Interviewer: The target is bacterial small ribosomal subunit protein uS9: MADRIYATGRRKESTARVWITPGTGEVSINGRNLEEYFDRETLRMQAMMPFDVTDTRGQFDVYATIAGGGIAGQAGALRHGIARALSDFDTDKMRPKLKAAGFLTRDPRMVERKKYGKHKARKSTQFSKR

The starting nanobody is: EVQLLESGGGEVQPGGSLRLSCAASGFALGLVDMSWYRQAPGKQREWVSTITRRGSTEYAESVKGRFTISRDNAKNTLYLQMSSLRAEDTAVYYCATKIIHFRFGKEHEIEYWGQGTLVTVKP

Structure prediction before any mutation:
């Protein structure tokens, strides 16, 4: 039975919703293939880096929808989403490599506000990533 | 693209042993569940054994204790070690898998089958 793993990725204003499954290396982004969606080789390489560090190039199919931000932010969002999905697919084998490469952490330029469960919302003057 | 190729079939005496191989190409065999099926002359195809991507194995009752499924992910090859063979084990043996493809924006689950290898256990 084939596994399907879902994850989200984020970079700046960009959000990627990503599904992966073991497959033949097919990629679909907003209904387009990888070369149609990212017309620059550097963006394509950046987005697919999680497969490089886990040595799994060509072994997974990717389905993604991406919204928001510019095309470079979208490549980063996709990278982040793919990394999180791979980590969930095989945590023992993949997560250490993905973590060491820094692909599991969101880019600090867009600081998440820590307001859940607080009595009073905090101001955005605390834009530090931990 | 995706291909499965069985080998190792042949004639064997009752009580004998054979090892079947299934060479996979176009996908990584260790990332999916892999199965053996068989079809005897005039009968419906029946499930024999499965190895999951995580390595758990399952067997049909008729072969439990006699057959062992295994794989070598580095060689991308599935195996079925058959022992204590009986006349009722005579069949064409197939390896099979299911793979999900993301094509035309849609998810499609496709079954892939090998062409089969014949095992004959002489009476």
């Amino acid at each position: 039975m084939a596994d399907r793993i879902y994850a989200t990725g984020r970079r700046k204003e960009s959000t990627a919703r990503v599904w992966i499954t073991p497959g033949t290396g097919e990629v679909s982004i907003n209904g387009r293939n990888l070369e149609e969606y990212f017309d620059r080789e550097t963006l394509r390489m950046q987005a697919m880096m999680p497969f490089d560090v886990t040595d799994t190039r060509g072994q997974f199919d990717v389905y993604a929808t991406i919204a928001g931000g510019g095309i470079a932010g979208q490549a980063g969002a996709l990278r982040h989403g793919i990394a999180r999905a791979l980590s969930d697919f095989d945590t023992d084998k993949m997560r250490p490599k993905l973590k060491a490469a820094g692909f599991l952490t969101r880019d600090p330029r867009m600081v998440e506000r820590k307001k859940y469960g607080k009595h009073k919302a905090r101001k955005s003057t605390q834009f530090s990533k931990r | 693209e995706v291909q499965l190729l069985e080998s190792g079939g042949g004639e064997v005496q009752p009580g004998g042993s054979l090892r079947l191989s299934c060479a996979a190409s176009g996908f990584a065999l260790g990332l999916v569940d892999m199965s053996w099926y068989r079809q005897a002359p005039g009968k419906q195809r029946e499930w024999v054994s499965t190895i999951t991507r995580r390595g758990s194995t399952e067997y049909a009752e008729s072969v439990k204790g006699r057959f062992t499924i295994s794989r070598d992910n580095a060689k991308n090859t599935l195996y079925l070690q058959m022992s204590s063979l009986r006349a009722e084990d005579t069949a064409v043996y197939y390896c099979a898998t299911k793979i999900i493809h993301f094509r035309f924006g849609k998810e499609h689950e496709i079954e892939y089958w090998g062409q089969g290898t014949l095992v004959t256990v002489k009476p």

Designer: All effects on binding are estimated from computed structures, and neither has been checked experimentally.

Interviewer: Would the binder substitutions Phe102Trp and Gly105Arg be a gain or a loss? In CDR3, Phe102 lies against target Trp19, Ile20, Thr21, Asp61, Val62 and Tyr63, while Gly105 grazes target Ser28 and Tyr63.

Designer: A predicted loss, so the starting sequence remains the working design. No reliable pose emerges; the larger side chains may crowd these target strands.

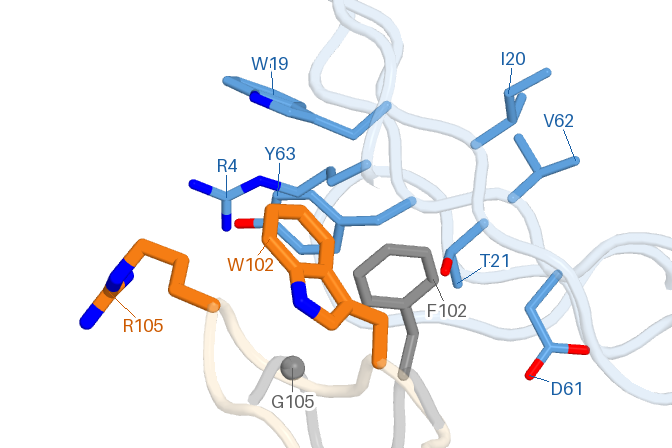
Phe102Trp and Gly105Arg, with old side chains gray, new ones orange, and target residues, including Trp19 and Tyr63, blue. In every panel, a dashed line is a polar contact in that particular model; the text goes by what most predictions agree on, which may be fewer bonds.

Interviewer: Consider Arg53His with His101Asn. CDR2's Arg53 forms a salt bridge with target Asp3, rests against target Phe89 and hydrogen-bonds to its backbone. His101 skims target Thr24 and Asp61. Does the pair raise, lower or preserve binding?

Designer: It lowers predicted binding and leaves the pose uncertain. Histidine, shorter and mostly neutral, probably cannot replace arginine's salt bridge, though either substitution could be responsible.

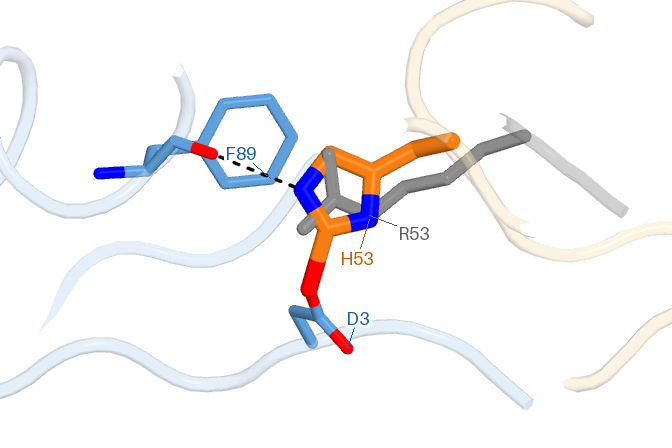
Arg53His beside target Asp3 and Phe89.

Interviewer: Should Ile100Leu and Phe102Leu go into affinity maturation? Ile100 contacts target Ala2 and Thr21, and Phe102 covers the target strands.

Designer: Yes; they improve modelled binding and enter the working design. Leu100 only brushes target Ala2, Arg4, Thr21 and Pro22, while Leu102 retains target Trp19, Ile20, Thr21 and Tyr63. This lighter packing does not explain the gain.

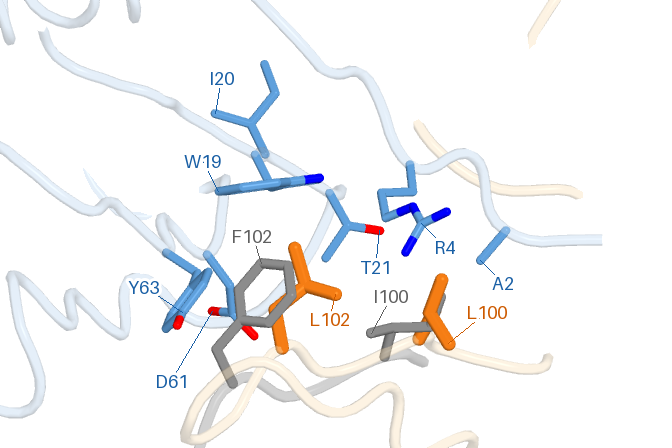
Ile100Leu and Phe102Leu near target Ala2, Trp19, Thr21 and Tyr63.

Interviewer: Would Leu100Lys with Gly105Lys help or hurt? Leu100 has those light contacts, and Gly105 just reaches target Tyr63.

Designer: The prediction is a large loss, without a dependable pose. Added positive charge near target Arg4 may be unfavorable.

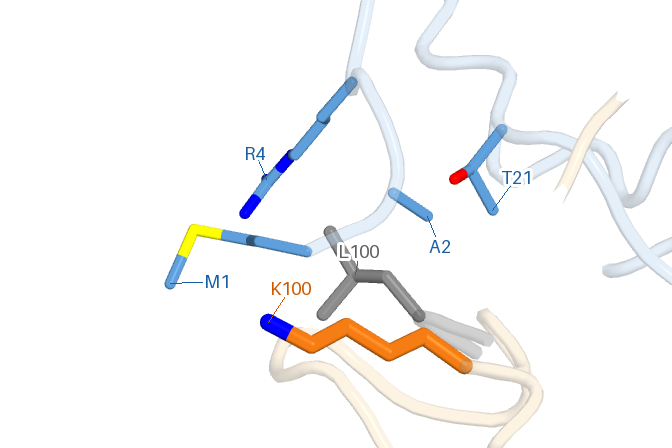
Leu100Lys near target Ala2, Arg4 and Thr21.

Interviewer: Take Leu31Ile with Phe104Asn. CDR1's Leu31 nestles among target Pro22, Gln59, Phe60 and Phe89; Phe104 grazes target Gly31 and Tyr63. What happens to binding?

Designer: Predicted binding falls sharply, and no pose is convincing. Isoleucine branches closer to the backbone and might fit this largely hydrophobic patch poorly, but losing the ring at 104 could also matter.

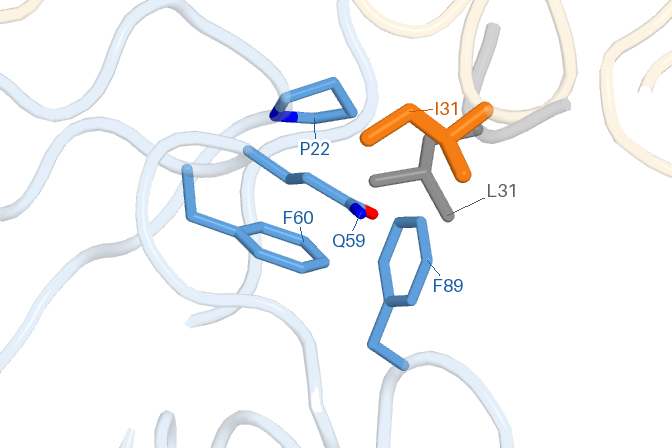
Leu31Ile among target Pro22, Gln59, Phe60 and Phe89.

Interviewer: Should Ala28Ser be carried forward? This CDR1 alanine sits against target Gln59.

Designer: No; it is expected to weaken binding, and the binder's placement becomes uncertain. Perhaps the hydroxyl gives up water without enough compensation.

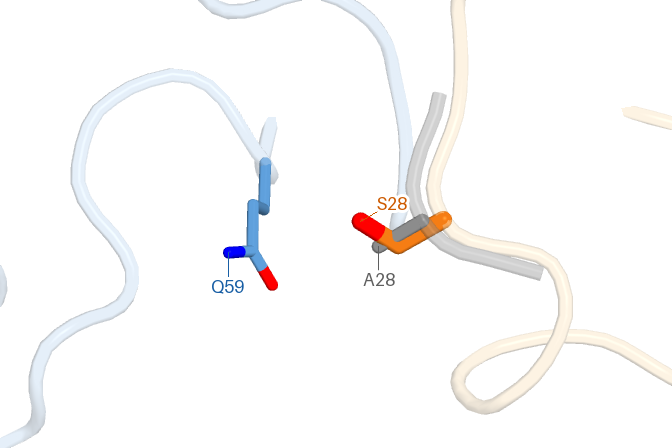
Ala28Ser beside target Gln59.

Interviewer: Is Arg53Tyr alone a gain or a loss? The arginine still engages target Asp3 and Phe89.

Designer: A computed loss, with no trustworthy pose. Tyrosine cannot form a salt bridge with the aspartate, which suggests that the charge matters.

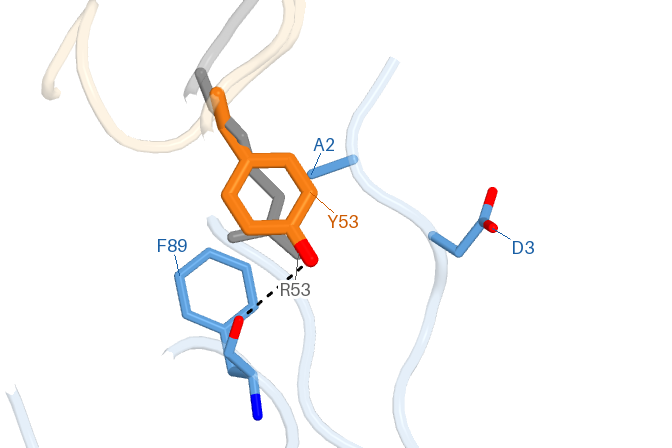
Arg53Tyr near target Ala2, Asp3 and Phe89.

Interviewer: Consider Leu102Val, where leucine meets target Trp19, Ile20, Thr21 and Tyr63. Does binding rise, fall or hold?

Designer: It falls steeply in the prediction, and no clear pose remains. Valine may be too short to reach across the strands.

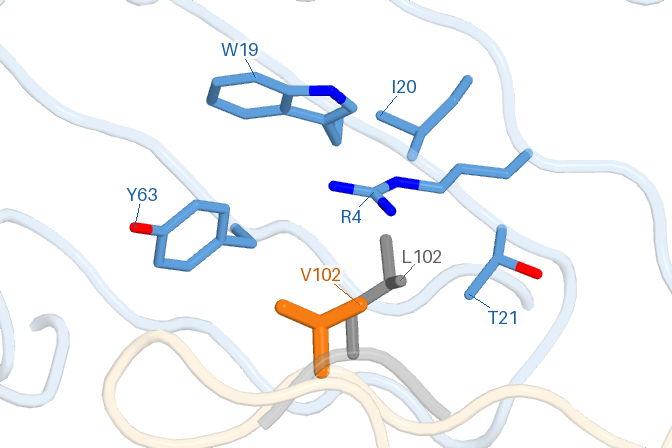
Leu102Val near target Trp19, Ile20, Thr21 and Tyr63.

Interviewer: Do Val32Arg and Leu100Gln belong in the maturation round? CDR1's Val32 leans on target Pro22, and Leu100 lightly touches that proline and its surroundings.

Designer: No; modelled binding is far worse and the pose unresolved. Both put polar groups in place of hydrocarbon, which could be costly in a partly buried spot.

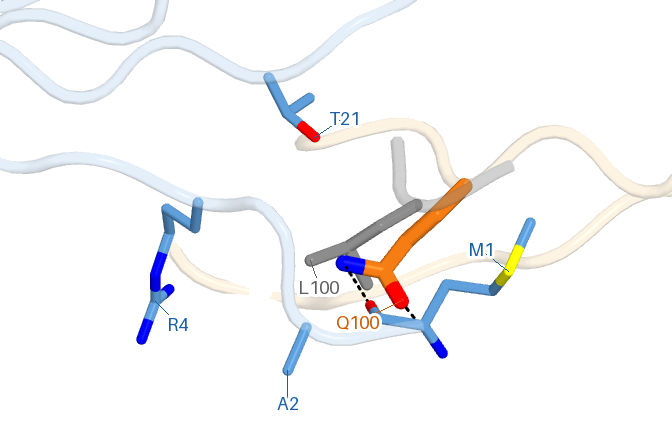
Leu100Gln near target Ala2, Arg4 and Thr21.

Interviewer: Would Ile99Leu be a gain or a loss? This CDR3 isoleucine only skims target Pro22 and Gly23.

Designer: A large predicted gain, and it joins the working design. Leu99 itself merely grazes target Pro22, but Leu100 now settles against target Thr21, while binder Asp33 loses its hydrogen bond to the backbone of target Met1. The benefit may be indirect, with the altered branching letting the loop seat better.

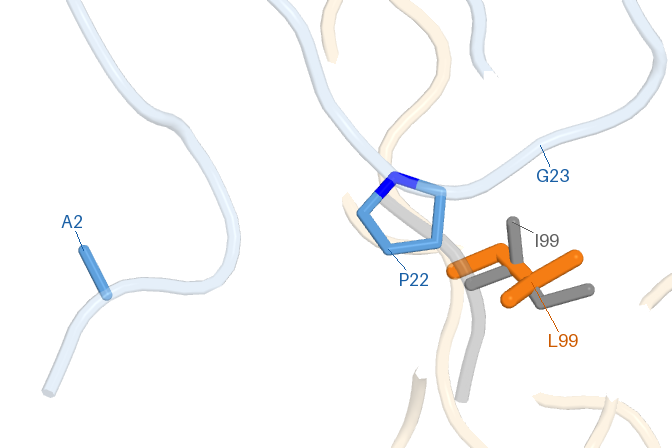
Ile99Leu near target Ala2, Pro22 and Gly23.

Interviewer: Glu107Tyr replaces a CDR3 glutamate that forms a salt bridge with target Arg4. Does it raise, lower or preserve binding?

Designer: It lowers computed binding. Tyrosine hardly reaches that arginine, and Leu102 loses its packing against target Trp19 and Thr21. The salt bridge seems to be traded for very little.

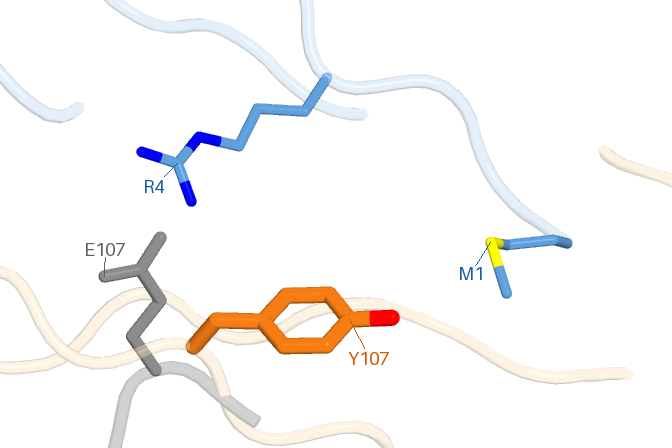
Glu107Tyr near target Met1 and Arg4.

Interviewer: Should Leu102Phe with Glu107Trp go forward? Leu102 contacts target Trp19, Thr21 and Tyr63, and Glu107 pairs with target Arg4.

Designer: Yes; predicted binding improves, making this the working design. Trp107 spreads over target Arg4, Trp19, Thr21 and Tyr63, while Phe102 rests on that tyrosine. The broad indole may repay the lost salt bridge through packing, though the gain belongs to the pair.

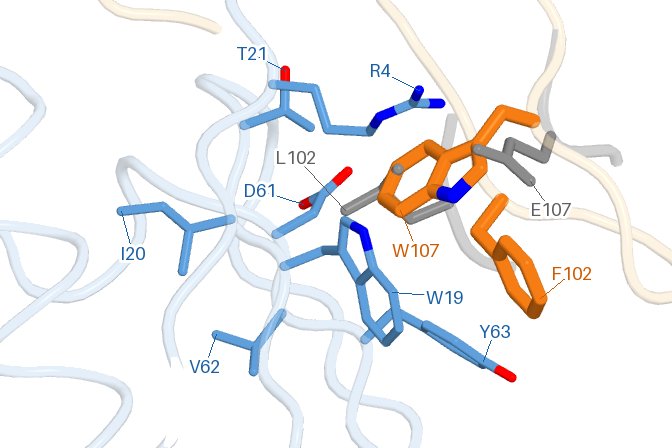
Leu102Phe and Glu107Trp near target Arg4, Trp19, Thr21 and Tyr63.

Interviewer: Would Arg53Tyr with Arg54Trp be a gain or a loss? Both CDR2 arginines hydrogen-bond to the backbone of target Phe89, and Arg53 also pairs with target Asp3.

Designer: A large modelled loss. Tyr53 keeps only packing against target Phe89, and Trp54 finds no lasting contact. Binder Asp33 regains its bond to target Met1, but binder Val32, Lys98 and Glu109 lose contacts with target Met1 or Ala2. The arginines may help hold the binder against the target's N-terminus.

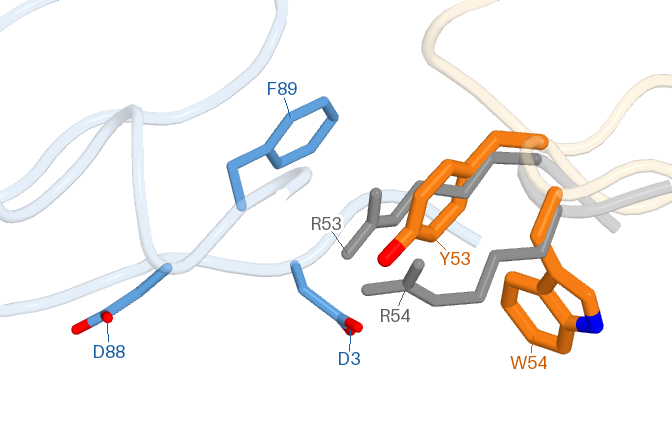
Arg53Tyr and Arg54Trp near target Asp3, Asp88 and Phe89.

Interviewer: Consider Trp107Glu with His108Tyr. Trp107 covers target Arg4, Trp19, Thr21 and Tyr63; His108 has no stable target contact. Which way does binding go?

Designer: Down, by the prediction. The salt bridge to target Arg4 returns and Phe102 reaches target Thr21, but Tyr108 finds no steady partner and binder Glu109 leaves target Met1. Tryptophan's coverage appears worth more than the charge pair, although this variant does not isolate it.

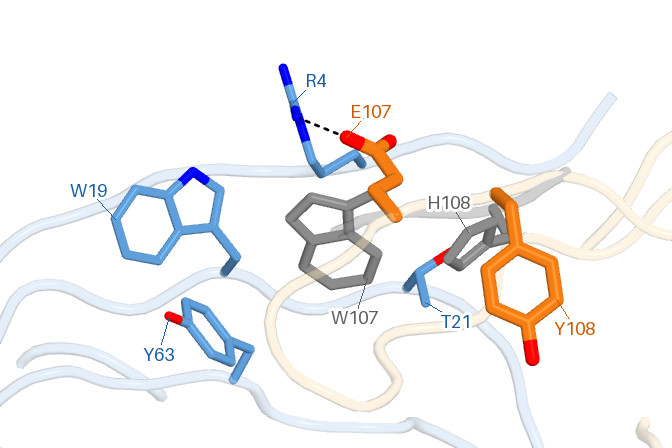
Trp107Glu and His108Tyr near target Arg4, Trp19, Thr21 and Tyr63.

Interviewer: Should Arg53Tyr with Phe102Tyr be adopted? Arg53 holds target Asp3 and Phe89, and Phe102 touches target Tyr63.

Designer: No; expected binding is much weaker. Tyr53 keeps the contacts with target Phe89, Tyr102 adds a hydrogen bond to target Tyr63, and Leu100 gains target Ala2 and Asp3. These apparently cannot offset losing the salt bridge and, again, contacts from binder Val32, Lys98 and Glu109 to the target's N-terminus.

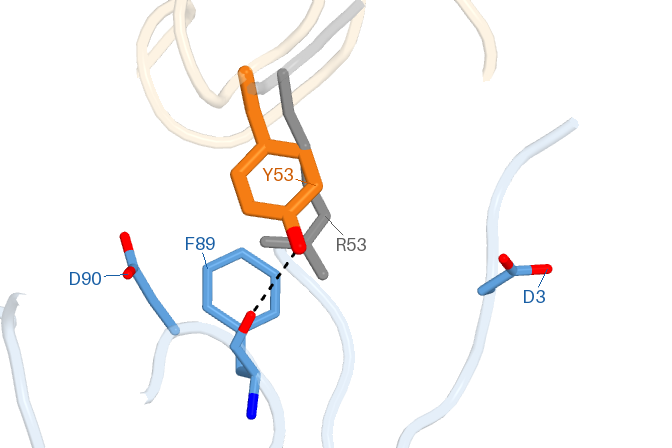
Arg53Tyr near target Asp3, Phe89 and Asp90.

Interviewer: Is Leu31Asn with Phe102Lys a gain or a loss? Leu31 occupies the patch around target Phe60, and Phe102 lies against target Tyr63.

Designer: A heavy predicted loss, with no credible pose. Polar replacements probably suit these hydrophobic contacts poorly, though their effects cannot be separated.

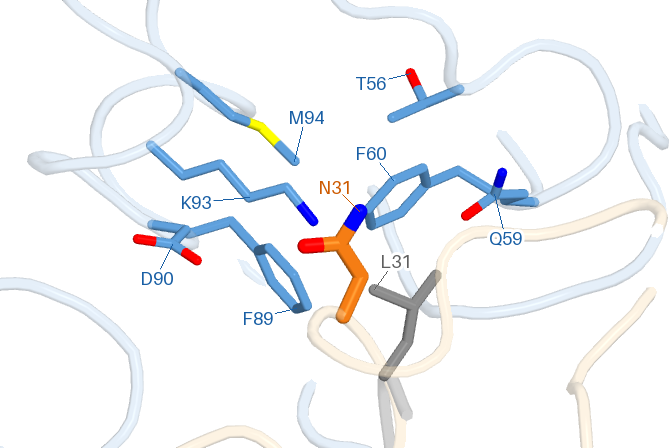
Leu31Asn near target Gln59, Phe60 and Phe89.

Interviewer: Take Ala28Asn with Arg53Asn. Ala28 touches target Gln59, and Arg53 spans target Asp3 and Phe89. Is binding raised, lowered or preserved?

Designer: Lowered, as modelled. Asn28 hydrogen-bonds to target Gln59 and Asn53 to target Asp3, while Arg54 gains a salt bridge with target Asp90. However, position 53 loses its own salt bridge and target Phe89, and binder Val32 and Lys98 release the target's N-terminus. The new polar contacts seem insufficient compensation.

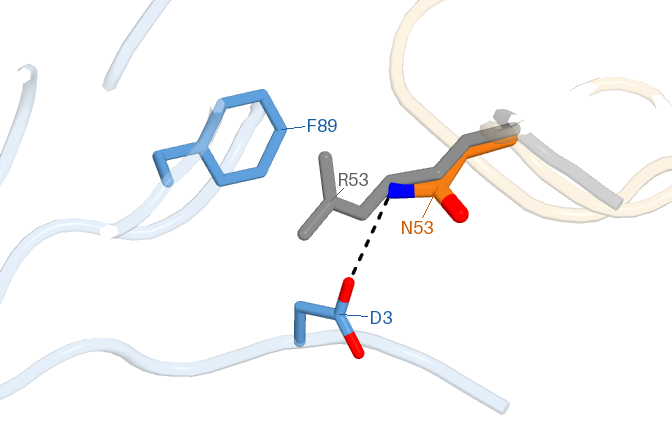
Arg53Asn beside target Asp3 and Phe89.

Interviewer: Should Leu99Tyr with Arg103Thr go into maturation? Leu99 brushes target Ala2 and Pro22, and Arg103 has no persistent target contact.

Designer: No; computed binding drops greatly. Tyr99 presses on target Gly23, and Thr103 stays unengaged. Binder Asp33 gains a bond to target Met1, but Val32 and Lys98 lose target Ala2, and Trp107 loses target Thr21. The bulky ring may displace the loop, though the threonine could contribute.

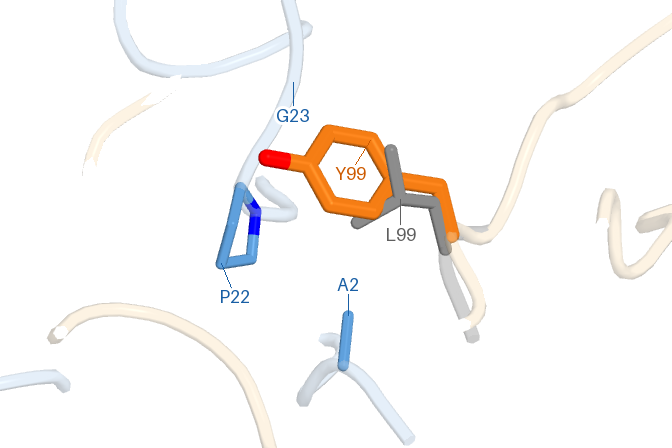
Leu99Tyr near target Ala2, Pro22 and Gly23.

Interviewer: Which design comes out best overall?

Designer: The one carrying Ile99Leu, Ile100Leu and Glu107Trp, with position 102 back to phenylalanine. Its interface is confidently modelled, and it is predicted to bind far better than the start: EVQLLESGGGEVQPGGSLRLSCAASGFALGLVDMSWYRQAPGKQREWVSTITRRGSTEYAESVKGRFTISRDNAKNTLYLQMSSLRAEDTAVYYCATKLLHFRFGKWHEIEYWGQGTLVTVKP

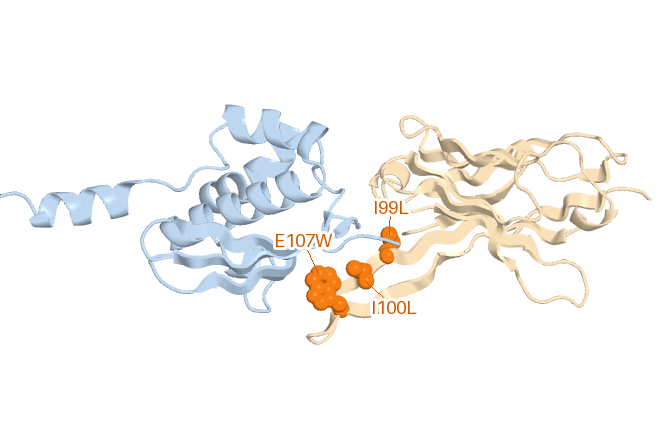
The final complex, with the target pale blue, the binder pale orange and side chains that differ from the start as orange spheres.

Interviewer: What does this target want from a binder?

Designer: The predictions favor hydrophobic cover over the target's strands: tryptophan at binder 107 across target Arg4, Trp19, Thr21 and Tyr63, paired with phenylalanine at 102. Leucine also serves at 102 alongside Glu107, whereas valine does not. They favor leucines at 99 and 100, with the clearest evidence at 99 despite its slight contact.

In CDR1, they favor keeping alanine at 28, Leu31 against target Pro22, Phe60 and Phe89, and Val32 against target Ala2 and Pro22. In CDR2, Arg53 links target Asp3 and Phe89, supported by Arg54, and every variant replacing it fares worse. Binder Asp33, Lys98 and Glu109 hold the target's N-terminus, partly through backbone hydrogen bonds.

The predictions argue against polar or charged replacements at 31, 32 and 100, lysine at 102 and a bulky ring at 99, although those warnings come from paired substitutions. They also disfavor gaining hydrogen bonds at the expense of the salt bridge to target Asp3 and the grip on the target's N-terminus.